Client: The site on my target, nicotinate-nucleotide adenylyltransferase from Thiofilum, has just one tryptophan, set in a loop. I have a 71-residue minibinder that lies against it.

Target sequence: MIGLLGGTFDPIHFGHLRIALEVADALDLEQVRFIPNRVPPHRRQPLASGAERLMMIQAAIQGESRFVADDRELRQDKTSYTVHTLQALHQEFPHQSWAFIIGVDAFLPLQSWFEWQNLFKLTHFIVVGRPGYALTNPSETAWFQPYLVDSVADLTRHSVGKVLPIGIQGLDISATQLRNMIAREQNPRYLTPDSVCAMIKAQQLYKNKV

Starting binder: MSAELSAADEALLAQLERRFGLSPEERERFRELYRRAYERFGEPARHYLGEKAGAVEDAEEVIELLERALR

Co-folded model of the target and the binder:
Amino acid sequence: MIGLLGGTFDPIHFGHLRIALEVADALDLEQVRFIPNRVPPHRRQPLASGAERLMMIQAAIQGESRFVADDRELRQDKTSYTVHTLQALHQEFPHQSWAFIIGVDAFLPLQSWFEWQNLFKLTHFIVVGRPGYALTNPSETAWFQPYLVDSVADLTRHSVGKVLPIGIQGLDISATQLRNMIAREQNPRYLTPDSVCAMIKAQQLYKNKV
Amino acid sequence: MSAELSAADEALLAQLERRFGLSPEERERFRELYRRAYERFGEPARHYLGEKAGAVEDAEEVIELLERALR
Repeated sequence: MIGLLGGTFDPIHFGHLRIALEVADALDLEQVRFIPNRVPPHRRQPLASGAERLMMIQAAIQGESRFVADDRELRQDKTSYTVHTLQALHQEFPHQSWAFIIGVDAFLPLQSWFEWQNLFKLTHFIVVGRPGYALTNPSETAWFQPYLVDSVADLTRHSVGKVLPIGIQGLDISATQLRNMIAREQNPRYLTPDSVCAMIKAQQLYKNKV
Repeated sequence: MSAELSAADEALLAQLERRFGLSPEERERFRELYRRAYERFGEPARHYLGEKAGAVEDAEEVIELLERALR
């Protein structure tokens, strides 16, 4: 089973890395693939380029053999739908079981995603939240009850199509907070790896904030 | 204005406003941008916002998703 962690990663930080590591350990994942999204340029706030975000991911994951960067969405000429990204992964790895790692708040509106029901034919969902986090609104949670499992053992009896909620400690770090700190000439050390800090400084990333 | 949006659109917007703690001013801006994106692109605006909001971490970023879509 291989984990998938999508995101902008602008920049990647220890919040991302801890989620990936804690899920990989909890599920005994063979690998976690970090998949940076394609993001078009924005006039008000220049972002790191796709190449720069990919290089920062590669620098950040060095030393963890289970982590890989996957630039497949960056190679597209427009923004990808997740169902198409998963279909491409299945074509390349036709016998692989996938575990899509997602925060609970991002998972709750999954029915808004393009062809969301087809996603369950292509992947499991690992829904991460803090220990003791409870889903309290039945109108938000009833739709995924048919996919729900309550243990890693039950999840692994299936190749795809299940939802496993898990509690992880994680770290409360945001890429926007980090970019704002850097724009104010504050030190991002201990929020992201030193190798990423060095790249941000060398490339003068996040200096211009409109 | 809300009469122009579907129940699915309202549910998504309400979820994101609650998740990111949008202020009344941010909610007004966010909904204005969403209506413009929906008028321009239709249902794909909802799919874009729903999927890409999973990759963002605060109110400024979720509003920026719609600003990018309208560019």

Consultant: That is the target's Trp113, met by the binder's third helix. Every structure and binding verdict here is computed rather than measured. Each variant is built on the running best and compared with it.

Client: Rate the binder replacement H47R as positive, negative or null for affinity.

Consultant: Strongly negative, by prediction. The binder's His47, in helix 3, hydrogen-bonds to the backbone of target Ser112 and packs against Trp113 and Phe114. With arginine, no reliable complex emerges. A long, charged chain probably can't reproduce the compact ring's fit.

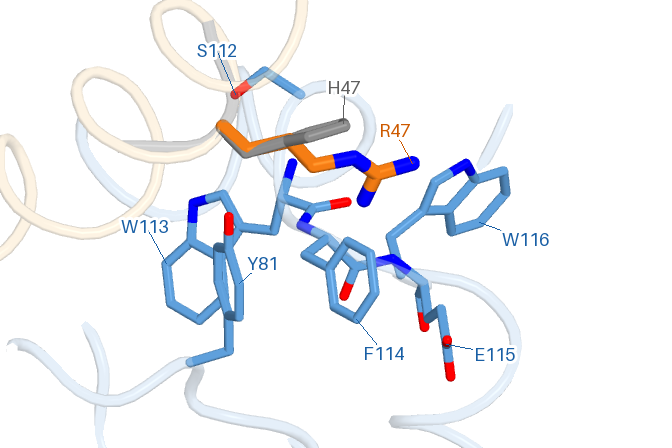
H47R overlaid on the earlier pose near target Ser112, Trp113 and Phe114, with the old side chain gray, the new one orange and target residues blue. Throughout, dashed lines are the polar contacts of just the one model drawn; the text follows the consensus of the predictions, so the two can differ.

Client: Is R18E/E61Q/E64V favourable or unfavourable for binding?

Consultant: Very unfavourable in the model, which can't place this variant with confidence. The binder's Arg18, in helix 1, forms a salt bridge with target Glu140. In helix 4, Glu61 pairs with target Arg179 and Glu64 hydrogen-bonds to target His42. Reversing a charge, neutralising another and removing a polar group could each hurt, but their effects can't be separated.

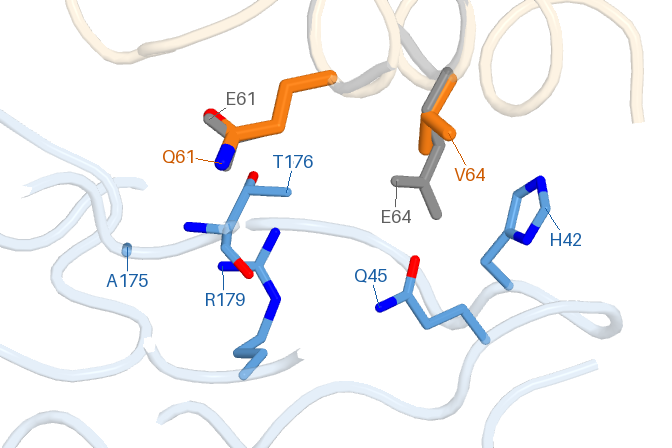
E61Q and E64V overlaid on the earlier pose, beside target His42, Thr176 and Arg179.

Client: Is binding lost with E51D?

Consultant: No, it's predicted to improve, and this becomes the running best. Like the glutamate, Asp51 in the binder's helix 3 packs on target Tyr81 and Trp113 and hydrogen-bonds to Thr82's side chain and backbone. It gives up a bond to the Phe114 backbone but now packs against Thr82. The shorter acid may sit more snugly, although binder Glu57 loses some packing elsewhere.

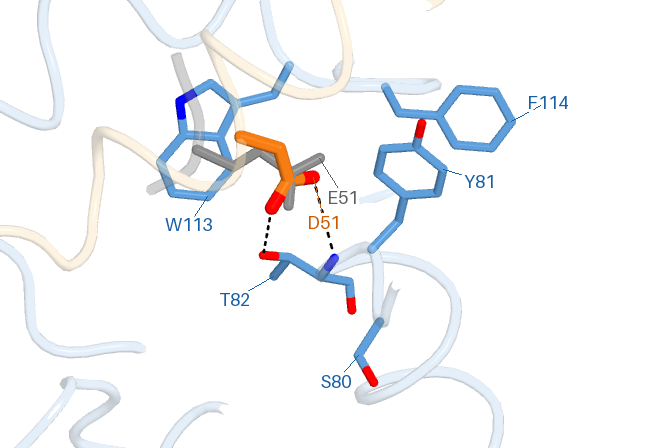
E51D among target Tyr81, Thr82, Trp113 and Phe114.

Client: Weaker or stronger: the binder with R19K/K52Q?

Consultant: Much weaker, the prediction says, with no dependable pose. The binder's Arg19, in helix 1, rests on target Asp105 and Ala106, while its Lys52, in helix 3, hydrogen-bonds to the backbone of target Ser80. Losing arginine's flat tip or lysine's charge might be responsible.

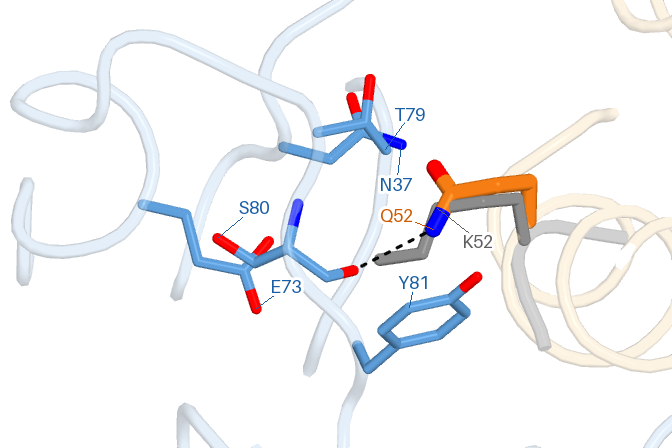
K52Q near target Thr79, Ser80 and Tyr81.

Client: Q15H: good idea or bad idea for binding?

Consultant: Good idea; predicted affinity rises, so it carries forward. In the running best, binder Gln15 in helix 1 packs only on target Pro109. Histidine keeps that, adds Asp105 and Leu108, and hydrogen-bonds to the Asp105 backbone. A flat ring with a donor nitrogen seems to suit this partly hydrophobic stretch of target helix.

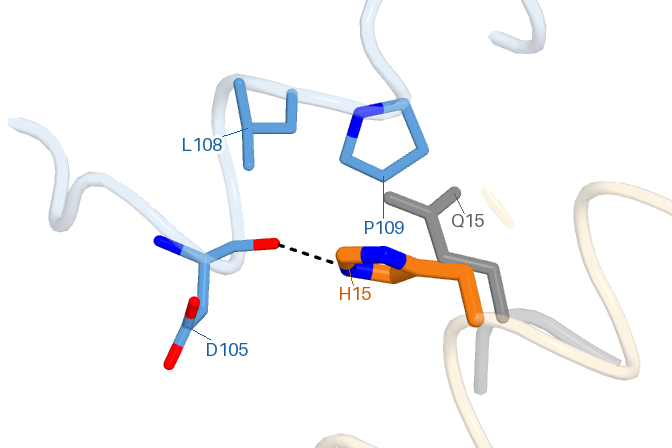
Q15H against target Asp105, Leu108 and Pro109.

Client: Is the E57K variant a stronger or weaker binder than the running best?

Consultant: Far weaker by computation, and its placement is uncertain. From a binder loop, Glu57 hydrogen-bonds to target His13, His16 and the Ala175 backbone, and packs on Ser174 and Ala175. This cluster appears to need a hydrogen-bond acceptor, which lysine's side chain can't supply.

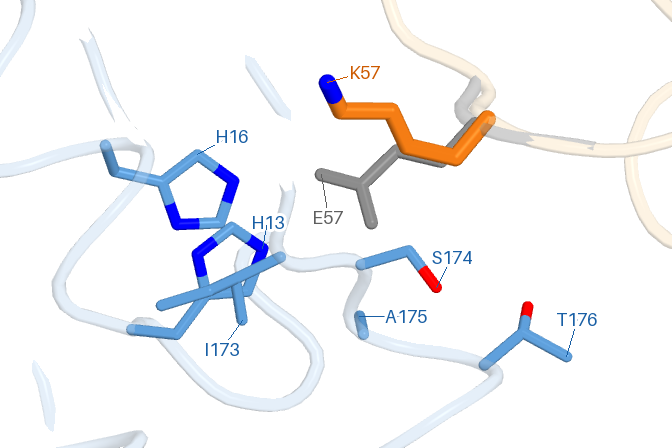
E57K overlaid on the earlier pose, near target His13, His16, Ser174 and Ala175.

Client: How does L12V/E64D/R71F rate for affinity?

Consultant: Heavily negative, most likely; the model finds no convincing complex. The binder's Leu12, in helix 1, covers target Pro109 and Ser112, its Glu64 leans on target His42, and its terminal Arg71 hydrogen-bonds to the backbone of target Pro41. Valine and aspartate have less reach, and phenylalanine can't make that bond, but no single culprit is identifiable.

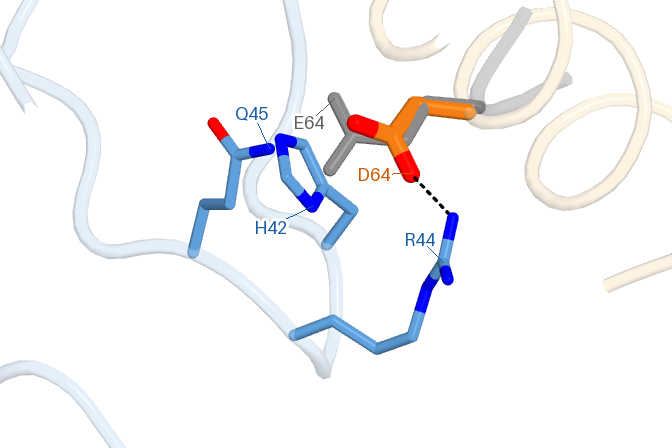
E64D near target His42, Arg44 and Gln45.

Client: Would H15R be favourable or unfavourable?

Consultant: Markedly unfavourable, as modelled. The binder's new arginine still touches target Pro109 and gains a salt bridge with Glu140, but loses histidine's packing on Asp105 and Leu108 and its backbone hydrogen bond. The charge pair apparently doesn't repay the loss of that close fit.

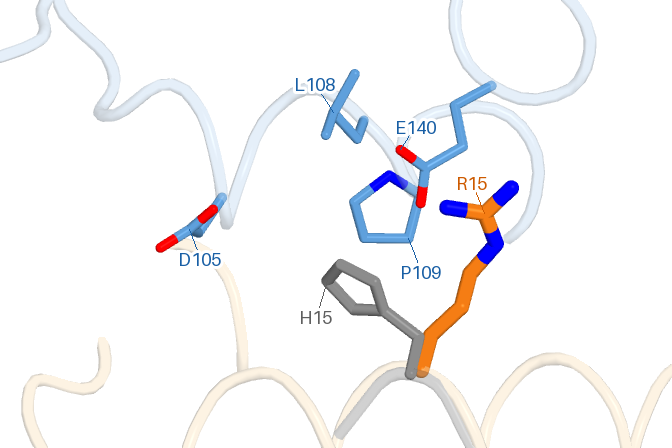
H15R with target Asp105, Leu108, Pro109 and Glu140.

Client: Does D58H cost any binding?

Consultant: Yes, predicted binding falls sharply, leaving no trustworthy pose. The binder's Asp58, in the loop before helix 4, hydrogen-bonds to and packs against target Thr176. Histidine is bulkier and lacks the negative charge, so it plausibly fits this spot poorly.

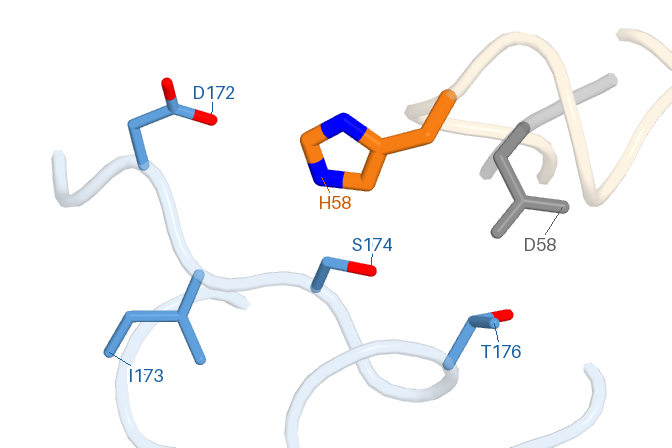
D58H near target Ser174 and Thr176.

Client: Weaker or stronger with L12N/H47W?

Consultant: Expected to be much weaker, with no settled binding position. Both binder residues contact target Ser112. Asparagine puts a polar group where leucine covers target Pro109, and tryptophan may crowd target Trp113 and Phe114. Either could explain it, though the earlier arginine result also suggests position 47 dislikes larger residues.

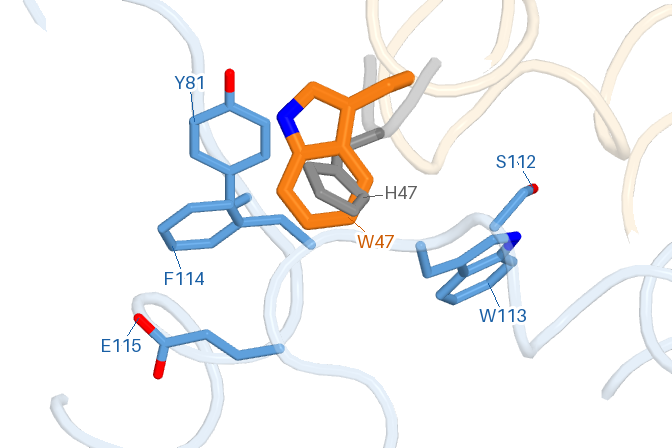
H47W beside target Ser112, Trp113 and Phe114.

Client: Is P44E/G54F a good or bad idea?

Consultant: Good: computed affinity goes up, making this the running best. Both lie in the binder's helix 3, where Pro44 only grazes target Tyr81 and Gly54 hardly reaches target Ala106. Now Glu44 hydrogen-bonds to Tyr81, and Phe54 packs on target Gly6, Phe100 and Trp113. The ring seems to fill a hydrophobic space that glycine leaves empty, but the gain belongs to the pair.

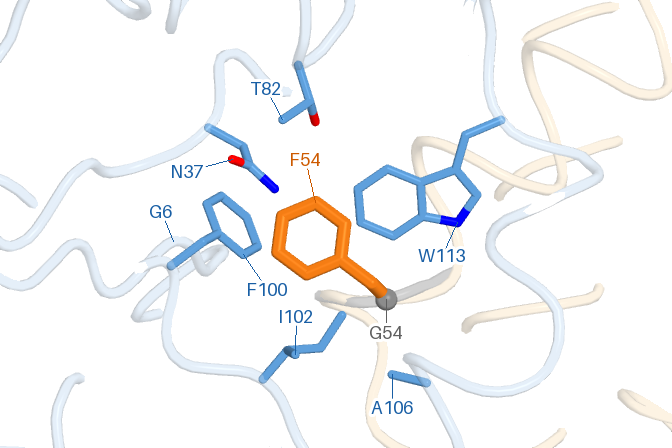
G54F among target Gly6, Phe100, Ala106 and Trp113.

Client: How does L22M/Y48F/R71E compare with the running best?

Consultant: Stronger in the prediction, so all three carry forward. The binder's loop position 22 has no lasting target contact either way, and position 48 in helix 3 just brushes target Thr79 and Tyr81 with either ring. Binder Glu71 loses arginine's bond to target Pro41 and only skims Pro41, His42 and Arg43, while binder Glu64 comes off His42. These contacts don't explain the gain.

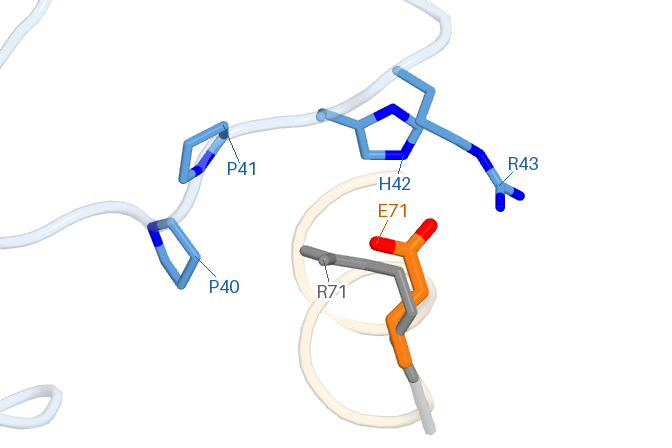
R71E near target Pro41, His42 and Arg43.

Client: Positive, negative or null for R18K?

Consultant: Null, most likely, so the running best stays. By now the binder's Arg18 has only a marginal contact with target Glu140, and lysine has no steady contact. Exchanging positive residues at this fringe seems to matter little.

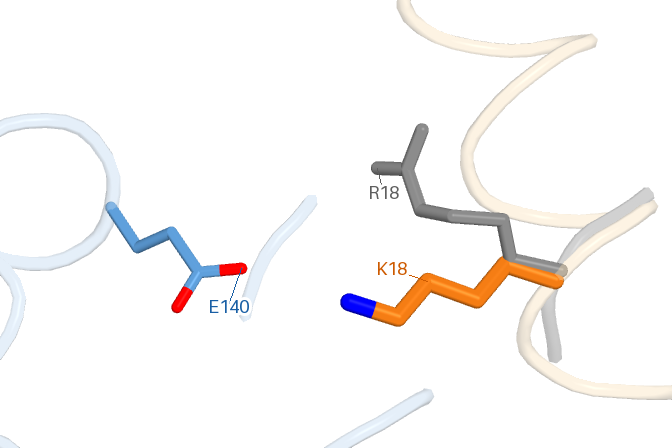
R18K near target Glu140.

Client: Is H15Q/R46E/A59P favourable or unfavourable?

Consultant: Strongly unfavourable, by prediction. Binder Gln15 keeps only target Pro109, losing Asp105 and Leu108. Binder Glu46, in helix 3, packs on target Ser112, which arginine scarcely met, and position 59 in helix 4 stays clear of the target. Binder His47 and Glu61 also lose hydrogen bonds to target Ser112 and Thr176, respectively. Undoing the helpful histidine probably contributes, though the other replacements may too.

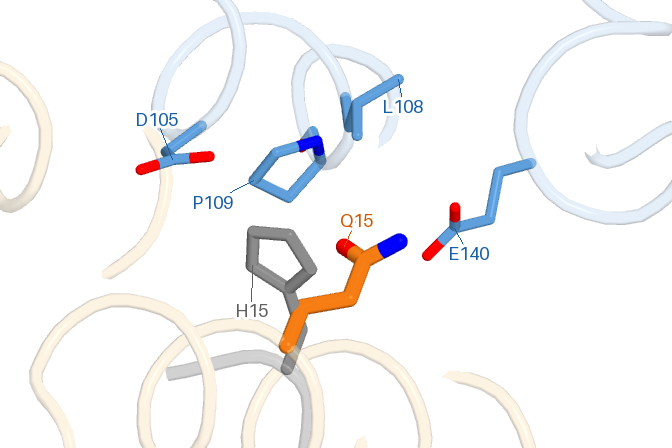
H15Q with target Asp105, Leu108, Pro109 and Glu140.

Client: Is binding lost with K52E?

Consultant: Yes, modelled binding declines. The binder's glutamate still packs on target Thr79 but can't donate lysine's hydrogen bond to the Ser80 backbone, and neighbouring binder Asp51 loses its packing on target Thr82. Those losses seem to outweigh new contacts from binder Phe54 to target Ile102 and binder Arg68 to target Pro41.

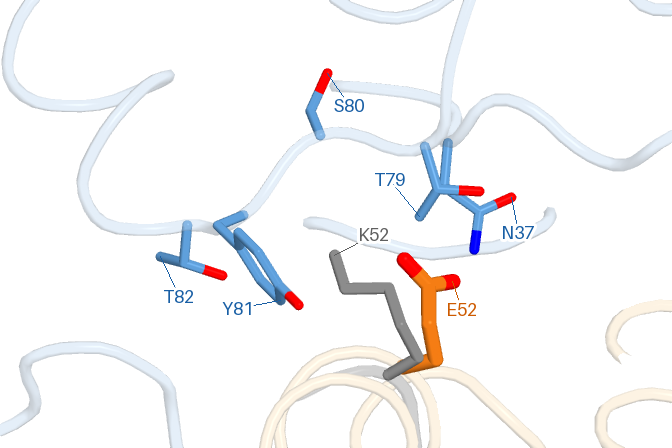
K52E near target Thr79, Ser80 and Thr82.

Client: Which design comes out best overall?

Consultant: The one carrying Q15H/L22M/P44E/Y48F/E51D/G54F/R71E. It is predicted to bind far better than the starting design, with a confidently modelled interface.

Final binder: MSAELSAADEALLAHLERRFGMSPEERERFRELYRRAYERFGEEARHFLGDKAFAVEDAEEVIELLERALE

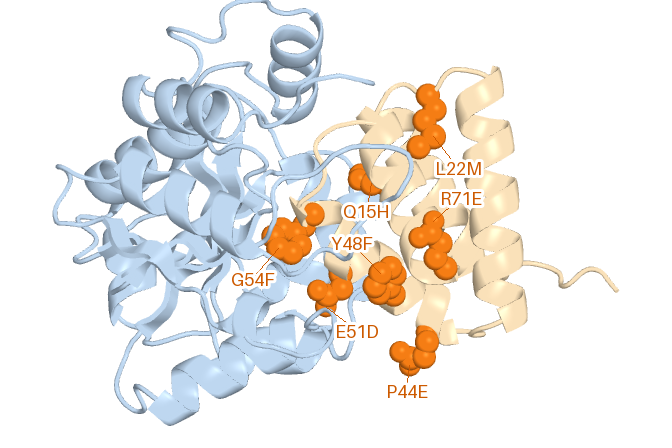
The whole final complex, with the target pale blue, the binder pale orange and side chains that differ from the start as orange spheres.

Client: So what does this target want from a binder?

Consultant: Around target Trp113, the predictions favour histidine at binder position 47, a short acid at 51 for target Thr82, and lysine at 52 for the target Ser80 backbone. Phenylalanine at 54 and glutamate at 44 are favoured as a pair. On the target's Asp105 to Pro109 stretch, binder position 15 does best with histidine. Binder Leu12 and Arg19 pack alongside, though they are only tested in combination.

The predictions also favour keeping the binder's acids: Glu57 for target His13 and His16, Asp58 for Thr176 and, less certainly, Glu61 for Arg179. They argue against arginine at binder position 15 or 47, histidine at 58, and charge reversal at 52 or 57.